Designing a minibinder against the ribosomal silencing factor RsfS

The site on RsfS from Balneolaceae poses a mixed chemical problem. Aromatic and aliphatic side chains from its helices, strands and loops lie close to acidic and basic ones, so a binder must cover oily surface while accommodating charges and backbone groups that would otherwise meet water.

The target sequence is MSKNSSRANQQFNSVDENKTADSDKLIKVITDALIDKKAEDVTVLDVNELTTLADKLVICHAQTDVQIKAIADNVNKETKEQLGEKAWKEEGRETRRWVILDYVNVVVHIFKEELREYYALERMWNDAPSQKFEDQPNQQ

The starting binder, a helical protein of 84 residues, is MSEEEKAKELAEIIKMMTQFYGLAIRVALKRGQVPISYLNELIELSKENKELEKTGDLEKLEELHAKVMEHAEKVLEAKKEAAQ

A model of the two together, with the target as the first chain:
Amino acid sequence: MSKNSSRANQQFNSVDENKTADSDKLIKVITDALIDKKAEDVTVLDVNELTTLADKLVICHAQTDVQIKAIADNVNKETKEQLGEKAWKEEGRETRRWVILDYVNVVVHIFKEELREYYALERMWNDAPSQKFEDQPNQQ
Amino acid sequence: MSEEEKAKELAEIIKMMTQFYGLAIRVALKRGQVPISYLNELIELSKENKELEKTGDLEKLEELHAKVMEHAEKVLEAKKEAAQ
Repeated sequence: MSKNSSRANQQFNSVDENKTADSDKLIKVITDALIDKKAEDVTVLDVNELTTLADKLVICHAQTDVQIKAIADNVNKETKEQLGEKAWKEEGRETRRWVILDYVNVVVHIFKEELREYYALERMWNDAPSQKFEDQPNQQ
Repeated sequence: MSEEEKAKELAEIIKMMTQFYGLAIRVALKRGQVPISYLNELIELSKENKELEKTGDLEKLEELHAKVMEHAEKVLEAKKEAAQ
């Protein structure tokens, strides 16, 4: 069910503009959950116009494997509790150096900082619209 | 880490790399920034990774990792040239 939300949006993209709200709601919950656990340099790449496989890529990093686990767990918790959404696929949980949470229309990448710097894969998306999300003091 | 554990981790990293920038290559292809051969090359590297994951051959996985890194740089160079 949730796995088809991005494809359903694309199937009706020219006719049903309201379908984009699913990825927007998911992004809000995800970025709040990332910032809540102090994920750093949270960046959302808008790839909706570029591919049919996803609407958004979310990229962030953290300093320790413990923090990476805490971030990933919180994203899973908040998306499930607030939206009833579960990642259909998760990668990298065992190594905790690069974790992927795949919600189909939104794909979340949580890097250990040195891996984000080493691979620098974000450069491949330099032509996609991007938005940075920063921790707001005591936002509710 | 044992060589077996290192091979498993490296195969997982390569898988995640090819997934991450495979999407970027498909976008670049649609925008006319890279030829389709670059996508086909990445697909072959991904197939090689799947086979090496089964064997756990660390030395070959390290070679494959280097190939994927070189391929990524080739894609970035092509995108840069297409922009200017």

All structures and binding effects here are computed, and experiments would be needed to confirm them. Each mutant is made from the running best and compared with it. Mutations are always in the binder, and the residues they are said to contact belong to the target.

1. In the binder's first helix, Y21 rests against the target's M124 and R31 forms a salt bridge with D127. What does Y21→N/R31→K do? The ranking is essentially unchanged, and the starting design remains the running best. Asparagine still reaches M124 and lysine still pairs with D127, which probably explains the tolerance.

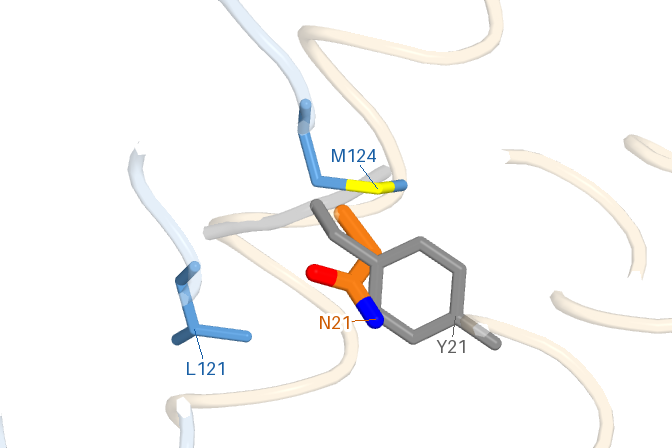
Y21→N is shown near the target's L121 and M124, with the old side chain in gray, the new one in orange and target residues in blue. Each close-up shows one of several predicted models, with close polar atoms joined by dashes; the text goes by what most predictions agree on, which may be fewer bonds.

2. K79, in the binder's third helix, hydrogen-bonds to the backbone of M124 and pairs with D127. How does K79→D fare? This mutant is expected to be a weaker binder and is set aside. Aspartate finds no lasting partner, likely because it is too short, cannot donate the hydrogen bond and carries the same charge as D127.

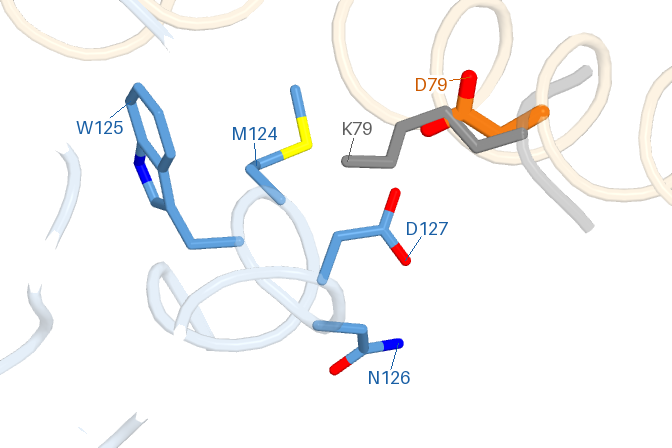
K79→D is shown beside the target's M124, W125, N126 and D127.

3. In the first helix, M16 lies across E91, G92, W98 and I100, while A24 sits against M124 and W125. What follows from M16→V/A24→M? The pair ranks worse and is dropped. M24 keeps alanine's partners, but V16 no longer reaches G92. Shorter reach at 16 or crowding at 24 could be responsible.

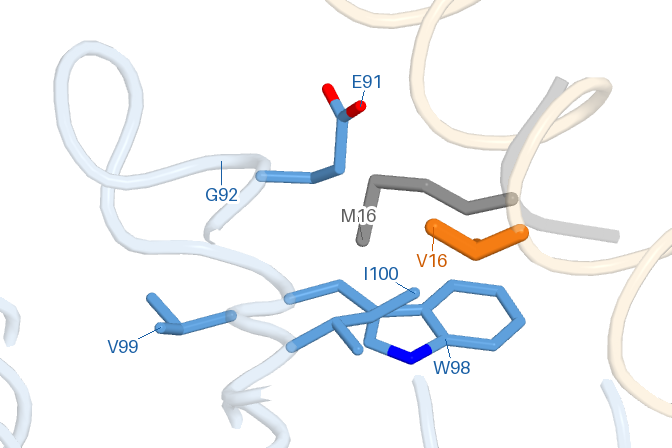
M16→V is shown with the target's E91, G92, W98, V99 and I100.

4. E9, early in the first helix, touches T95 and forms a salt bridge with R97. Does E9→D matter? It ranks about level, so E9 stays. The shorter acid gives up T95 but still pairs with R97, suggesting that charge counts for more than length here.

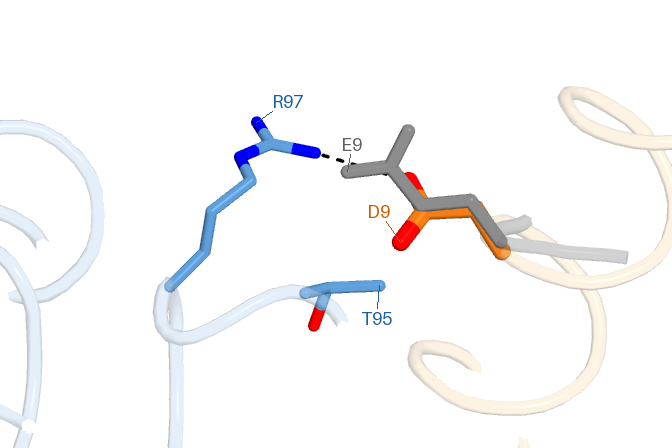
E9→D is shown near the target's T95 and R97.

5. With E9 paired to R97 and the first helix's M17 nestled against W98 and Y119, what comes of E9→S/M17→W? A weaker binder is expected, and neither mutation is kept. Serine offers R97 only a hydrogen bond, while tryptophan extends its contacts to L121 and M124. The binder's K15 also loses its salt bridge with E91. Lost charge pairing may outweigh the added packing, or the large ring may fit awkwardly.

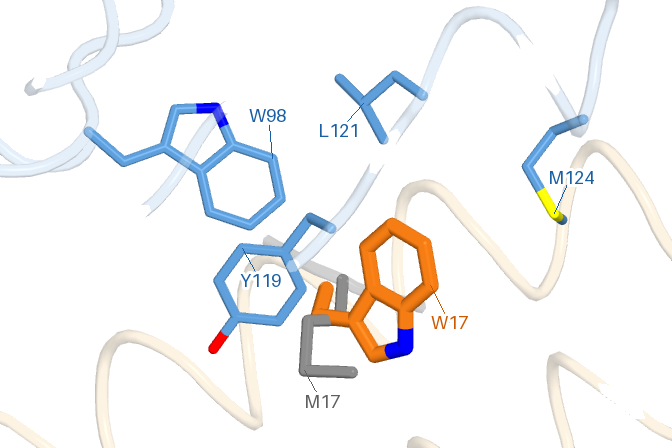
M17→W is shown among the target's W98, Y119, L121 and M124.

6. L23, in the first helix, packs against the target's T51, L53, L57 and W125. What is the effect of L23→Q? The mutant ranks better and becomes the running best. Glutamine retains only L53, so local packing does not explain the gain. Elsewhere, the binder's I13 reaches T95 and Y21 hydrogen-bonds to the backbone of Y119, while K15 moves away from K89 and E91. The helix may be settling into a more favorable position.

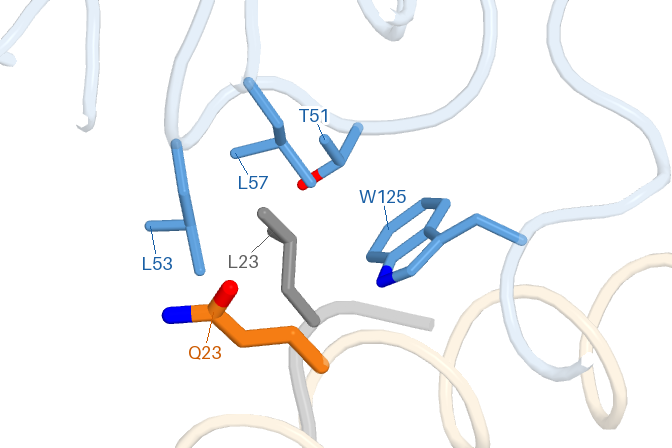
L23→Q is shown with the target's T51, L53, L57 and W125.

7. Q23 now touches the target's L53, and K79 still engages M124 and D127. How does Q23→N/K79→D compare? It ranks far worse and is discarded. No reliable bound arrangement emerges, so its contacts cannot be read. K79→D is already unfavorable alone, and shortening residue 23 may compound the damage.

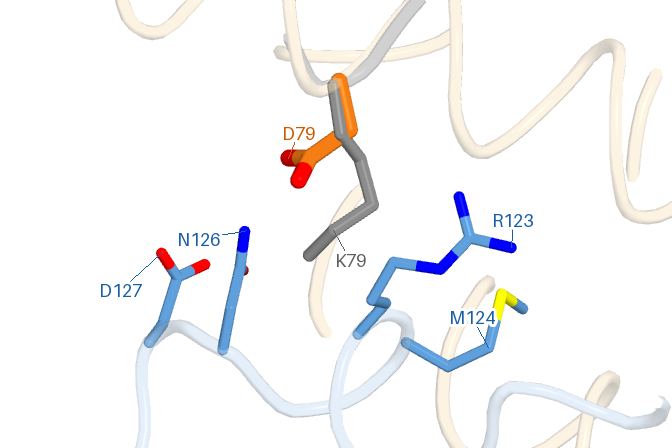
K79→D is shown near the target's R123, M124, N126 and D127, with the mutant overlaid on the earlier design's pose.

8. M69, in the third helix, leans on Y118 and Y119. What happens with M69→K? The result is expected to be a weaker binder, so methionine stays. Lysine touches the same tyrosines, perhaps paying to shed water without gaining a hydrogen bond there. The binder's Y21 also loses its bond to the Y119 backbone.

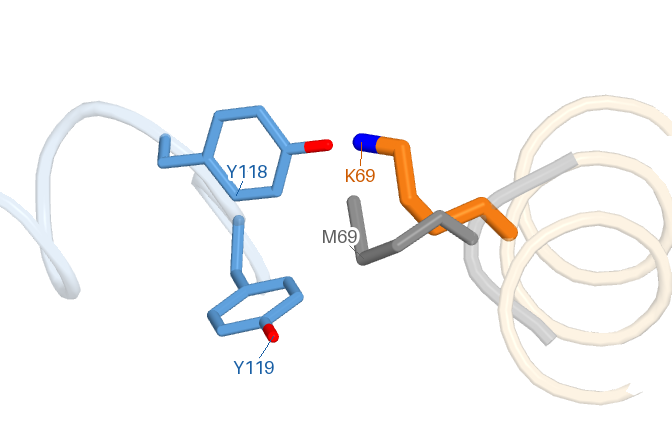
M69→K is shown against the target's Y118 and Y119.

9. In the first helix, K15 only grazes E91, and A24 meets M124 and W125. Where does K15→N/A24→P rank? It ranks better, and both mutations join the running best. Asparagine remains peripheral and proline keeps alanine's partners, while the binder's Q23 gains a hydrogen bond to the target's T51 and its I25 reaches M124. Proline usually disturbs a helix, but a small bend might suit this surface. Neither mutation is tested alone, so the credit cannot be assigned.

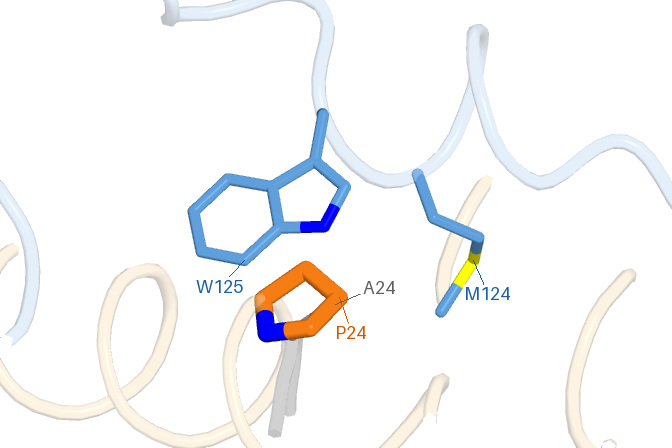
A24→P is shown beside the target's M124 and W125.

10. Along the third helix, M69 contacts Y118 and Y119, and E73 forms a salt bridge with R123. What does M69→R/E73→Q bring? This mutant is expected to be a stronger binder and takes over as the running best. Arginine lies against Y118 and hydrogen-bonds to its backbone, while glutamine merely brushes A120 and R123. Given the result with lysine, positive charge at 69 seems insufficient by itself. Arginine's reach and flat, hydrogen-bonding tip may help, though the gain could also come from Q73.

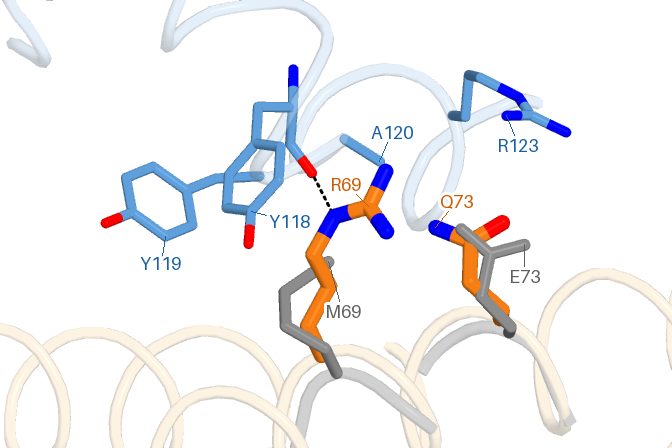
M69→R and E73→Q are shown with the target's Y118, Y119, A120 and R123.

11. M17 packs against W98 and Y119, whereas Q73 has only a glancing contact with A120 and R123. What about M17→I/Q73→I? The ranking is far worse, and the pair is rejected. I17 keeps the same aromatic neighbors and I73 has no persistent contact, while the binder's M16 loses E91 and its F20 loses V107. A stiff, branched side chain at 17 may displace the helix, although the contacts hardly account for so large a drop.

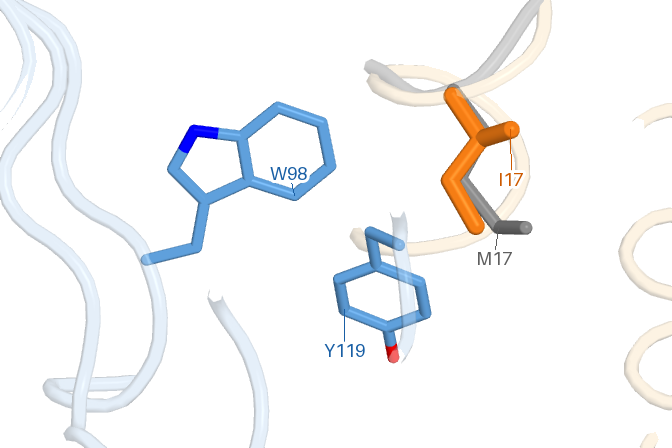
M17→I is shown next to the target's W98 and Y119.

12. E9 pairs with R97, and K79 now hydrogen-bonds to N126 and the M124 backbone. What results from reversing both charges with E9→R/K79→E? A much weaker binder is expected, and the running best stands. The complex cannot be modelled with confidence. Repulsion is a plausible cause, since arginine would face R97 and glutamate would lie near D127.

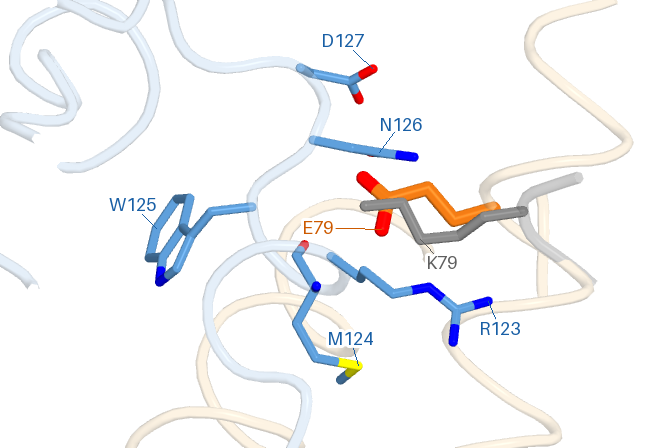
K79→E is shown near the target's R123, M124, W125, N126 and D127, with the mutant overlaid on the earlier design's pose.

13. E9 contacts T95 and R97, and the third helix's V75 touches M124. How does E9→Q/V75→I do? It ranks worse and is not carried forward. Glutamine keeps T95 but forfeits the salt bridge. Isoleucine still meets M124, but that residue loses its contact with the binder's I25 and its backbone bond to K79. Either the missing charge or crowding around M124 could explain the decline.

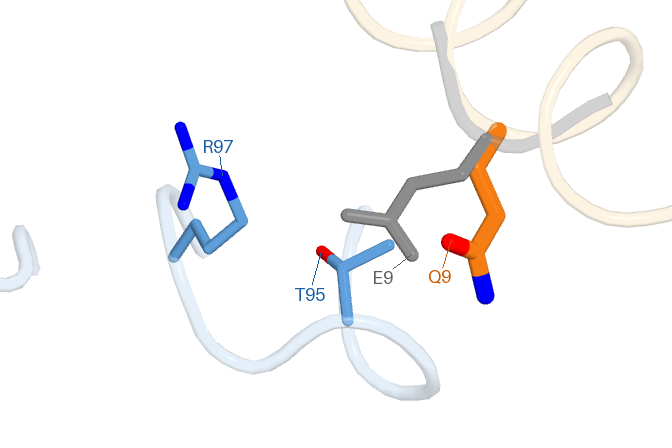
E9→Q is shown with the target's T95 and R97.

14. M16 spans E91, G92, W98 and I100, while Y21 touches M124 and bonds to the Y119 backbone. What is the outcome of M16→S/Y21→I? The mutant is expected to be a far weaker binder and is left behind. Serine reaches only W98, and isoleucine packs against L121 and M124 without the hydrogen bond. The binder's F20 shifts from I100 and V107 toward L121, E122 and W125, suggesting a loosened hold on the target's strands.

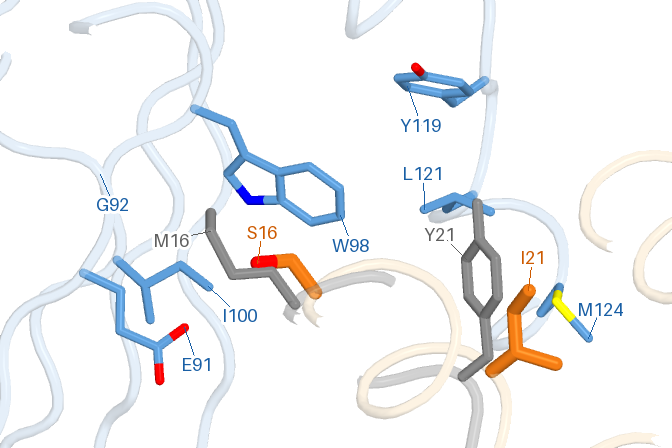
M16→S and Y21→I are shown with the target's E91, G92, W98, I100, Y119, L121 and M124.

15. Starting again from M16 and its contacts with E91, G92, W98 and I100, what does M16→K do alone? Lysine ranks worse, so M16 remains. It keeps W98 and I100 and bonds to the W98 backbone, but loses E91 and G92, and the binder's E12 also lets go of G92. Together with the valine and serine mutants, this suggests that the patch prefers a long, uncharged side chain.

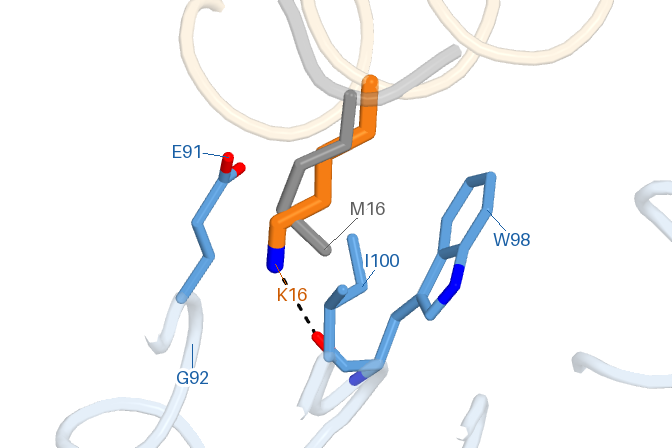
M16→K is shown near the target's E91, G92, W98 and I100.

16. E12, in the first helix, hydrogen-bonds to the G92 backbone, and L76, in the third, packs against R123 and M124. How does E12→D/L76→E turn out? It ranks far worse, and both mutations are dropped. Aspartate has no stable partner, and the binder's M16 slips off E91 and G92. E76 gains a salt bridge with R123 but leaves M124. The new charge pair apparently cannot make up for the lost packing and backbone bond.

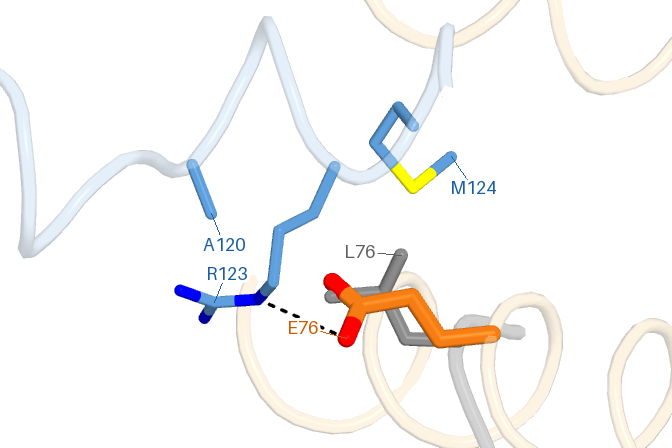
L76→E is shown beside the target's A120, R123 and M124.

17. R31 lies against D127 in a salt bridge, and L76 covers R123 and M124. What is predicted for R31→H/L76→Y? The expectation is a much weaker binder, leaving the running best in place. Histidine loses D127 and just skims the target's L50, while tyrosine touches R123 and N126 but not M124. Either loss could matter, and both mutants at 76 are consistent with a need to keep M124 covered.

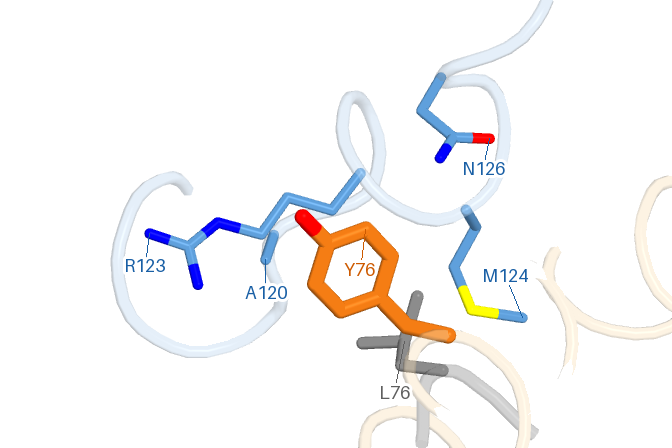
L76→Y is shown with the target's A120, R123, M124 and N126.

The overall best is the tenth mutant, which carries K15→N/L23→Q/A24→P/M69→R/E73→Q. It ranks far better than the starting design, and its interface is predicted with confidence.

Its sequence is MSEEEKAKELAEIINMMTQFYGQPIRVALKRGQVPISYLNELIELSKENKELEKTGDLEKLEELHAKVREHAQKVLEAKKEAAQ

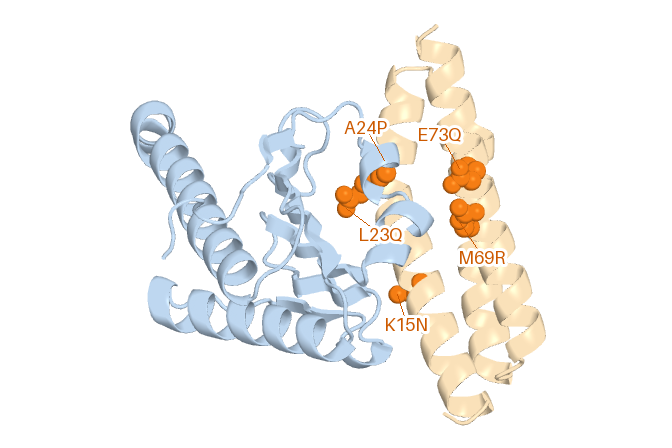
The final complex is shown with the target in pale blue, the binder in pale orange and the side chains that differ from the start as orange spheres.

What does this target want from a binder? The predictions favor a nonpolar center, with long, flexible methionines at binder positions 16 and 17 against the target's W98, I100 and Y119. The binder's F20, never mutated here, covers I100, V107 and H109. The target's M124 is surrounded by the binder's Y21, P24, I25, V75 and L76. Glutamine is preferred to leucine at 23, while proline at 24 and arginine at 69 are each supported only as part of a pair.

Around that center, the predictions favor an acid at binder position 9 for R97, a glutamate at 12 to reach the G92 backbone, a basic residue at 31 for D127, and lysine at 79 for the M124 backbone and N126. The starting salt bridges from 15 and 73 appear dispensable. The clearest things to avoid are an acid at 79 and lysine at 16 or 69. Paired mutations also caution against short side chains at 16, bulky or branched ones at 17, removing the negative charge at 9, and replacements at 76 that pull away from M124.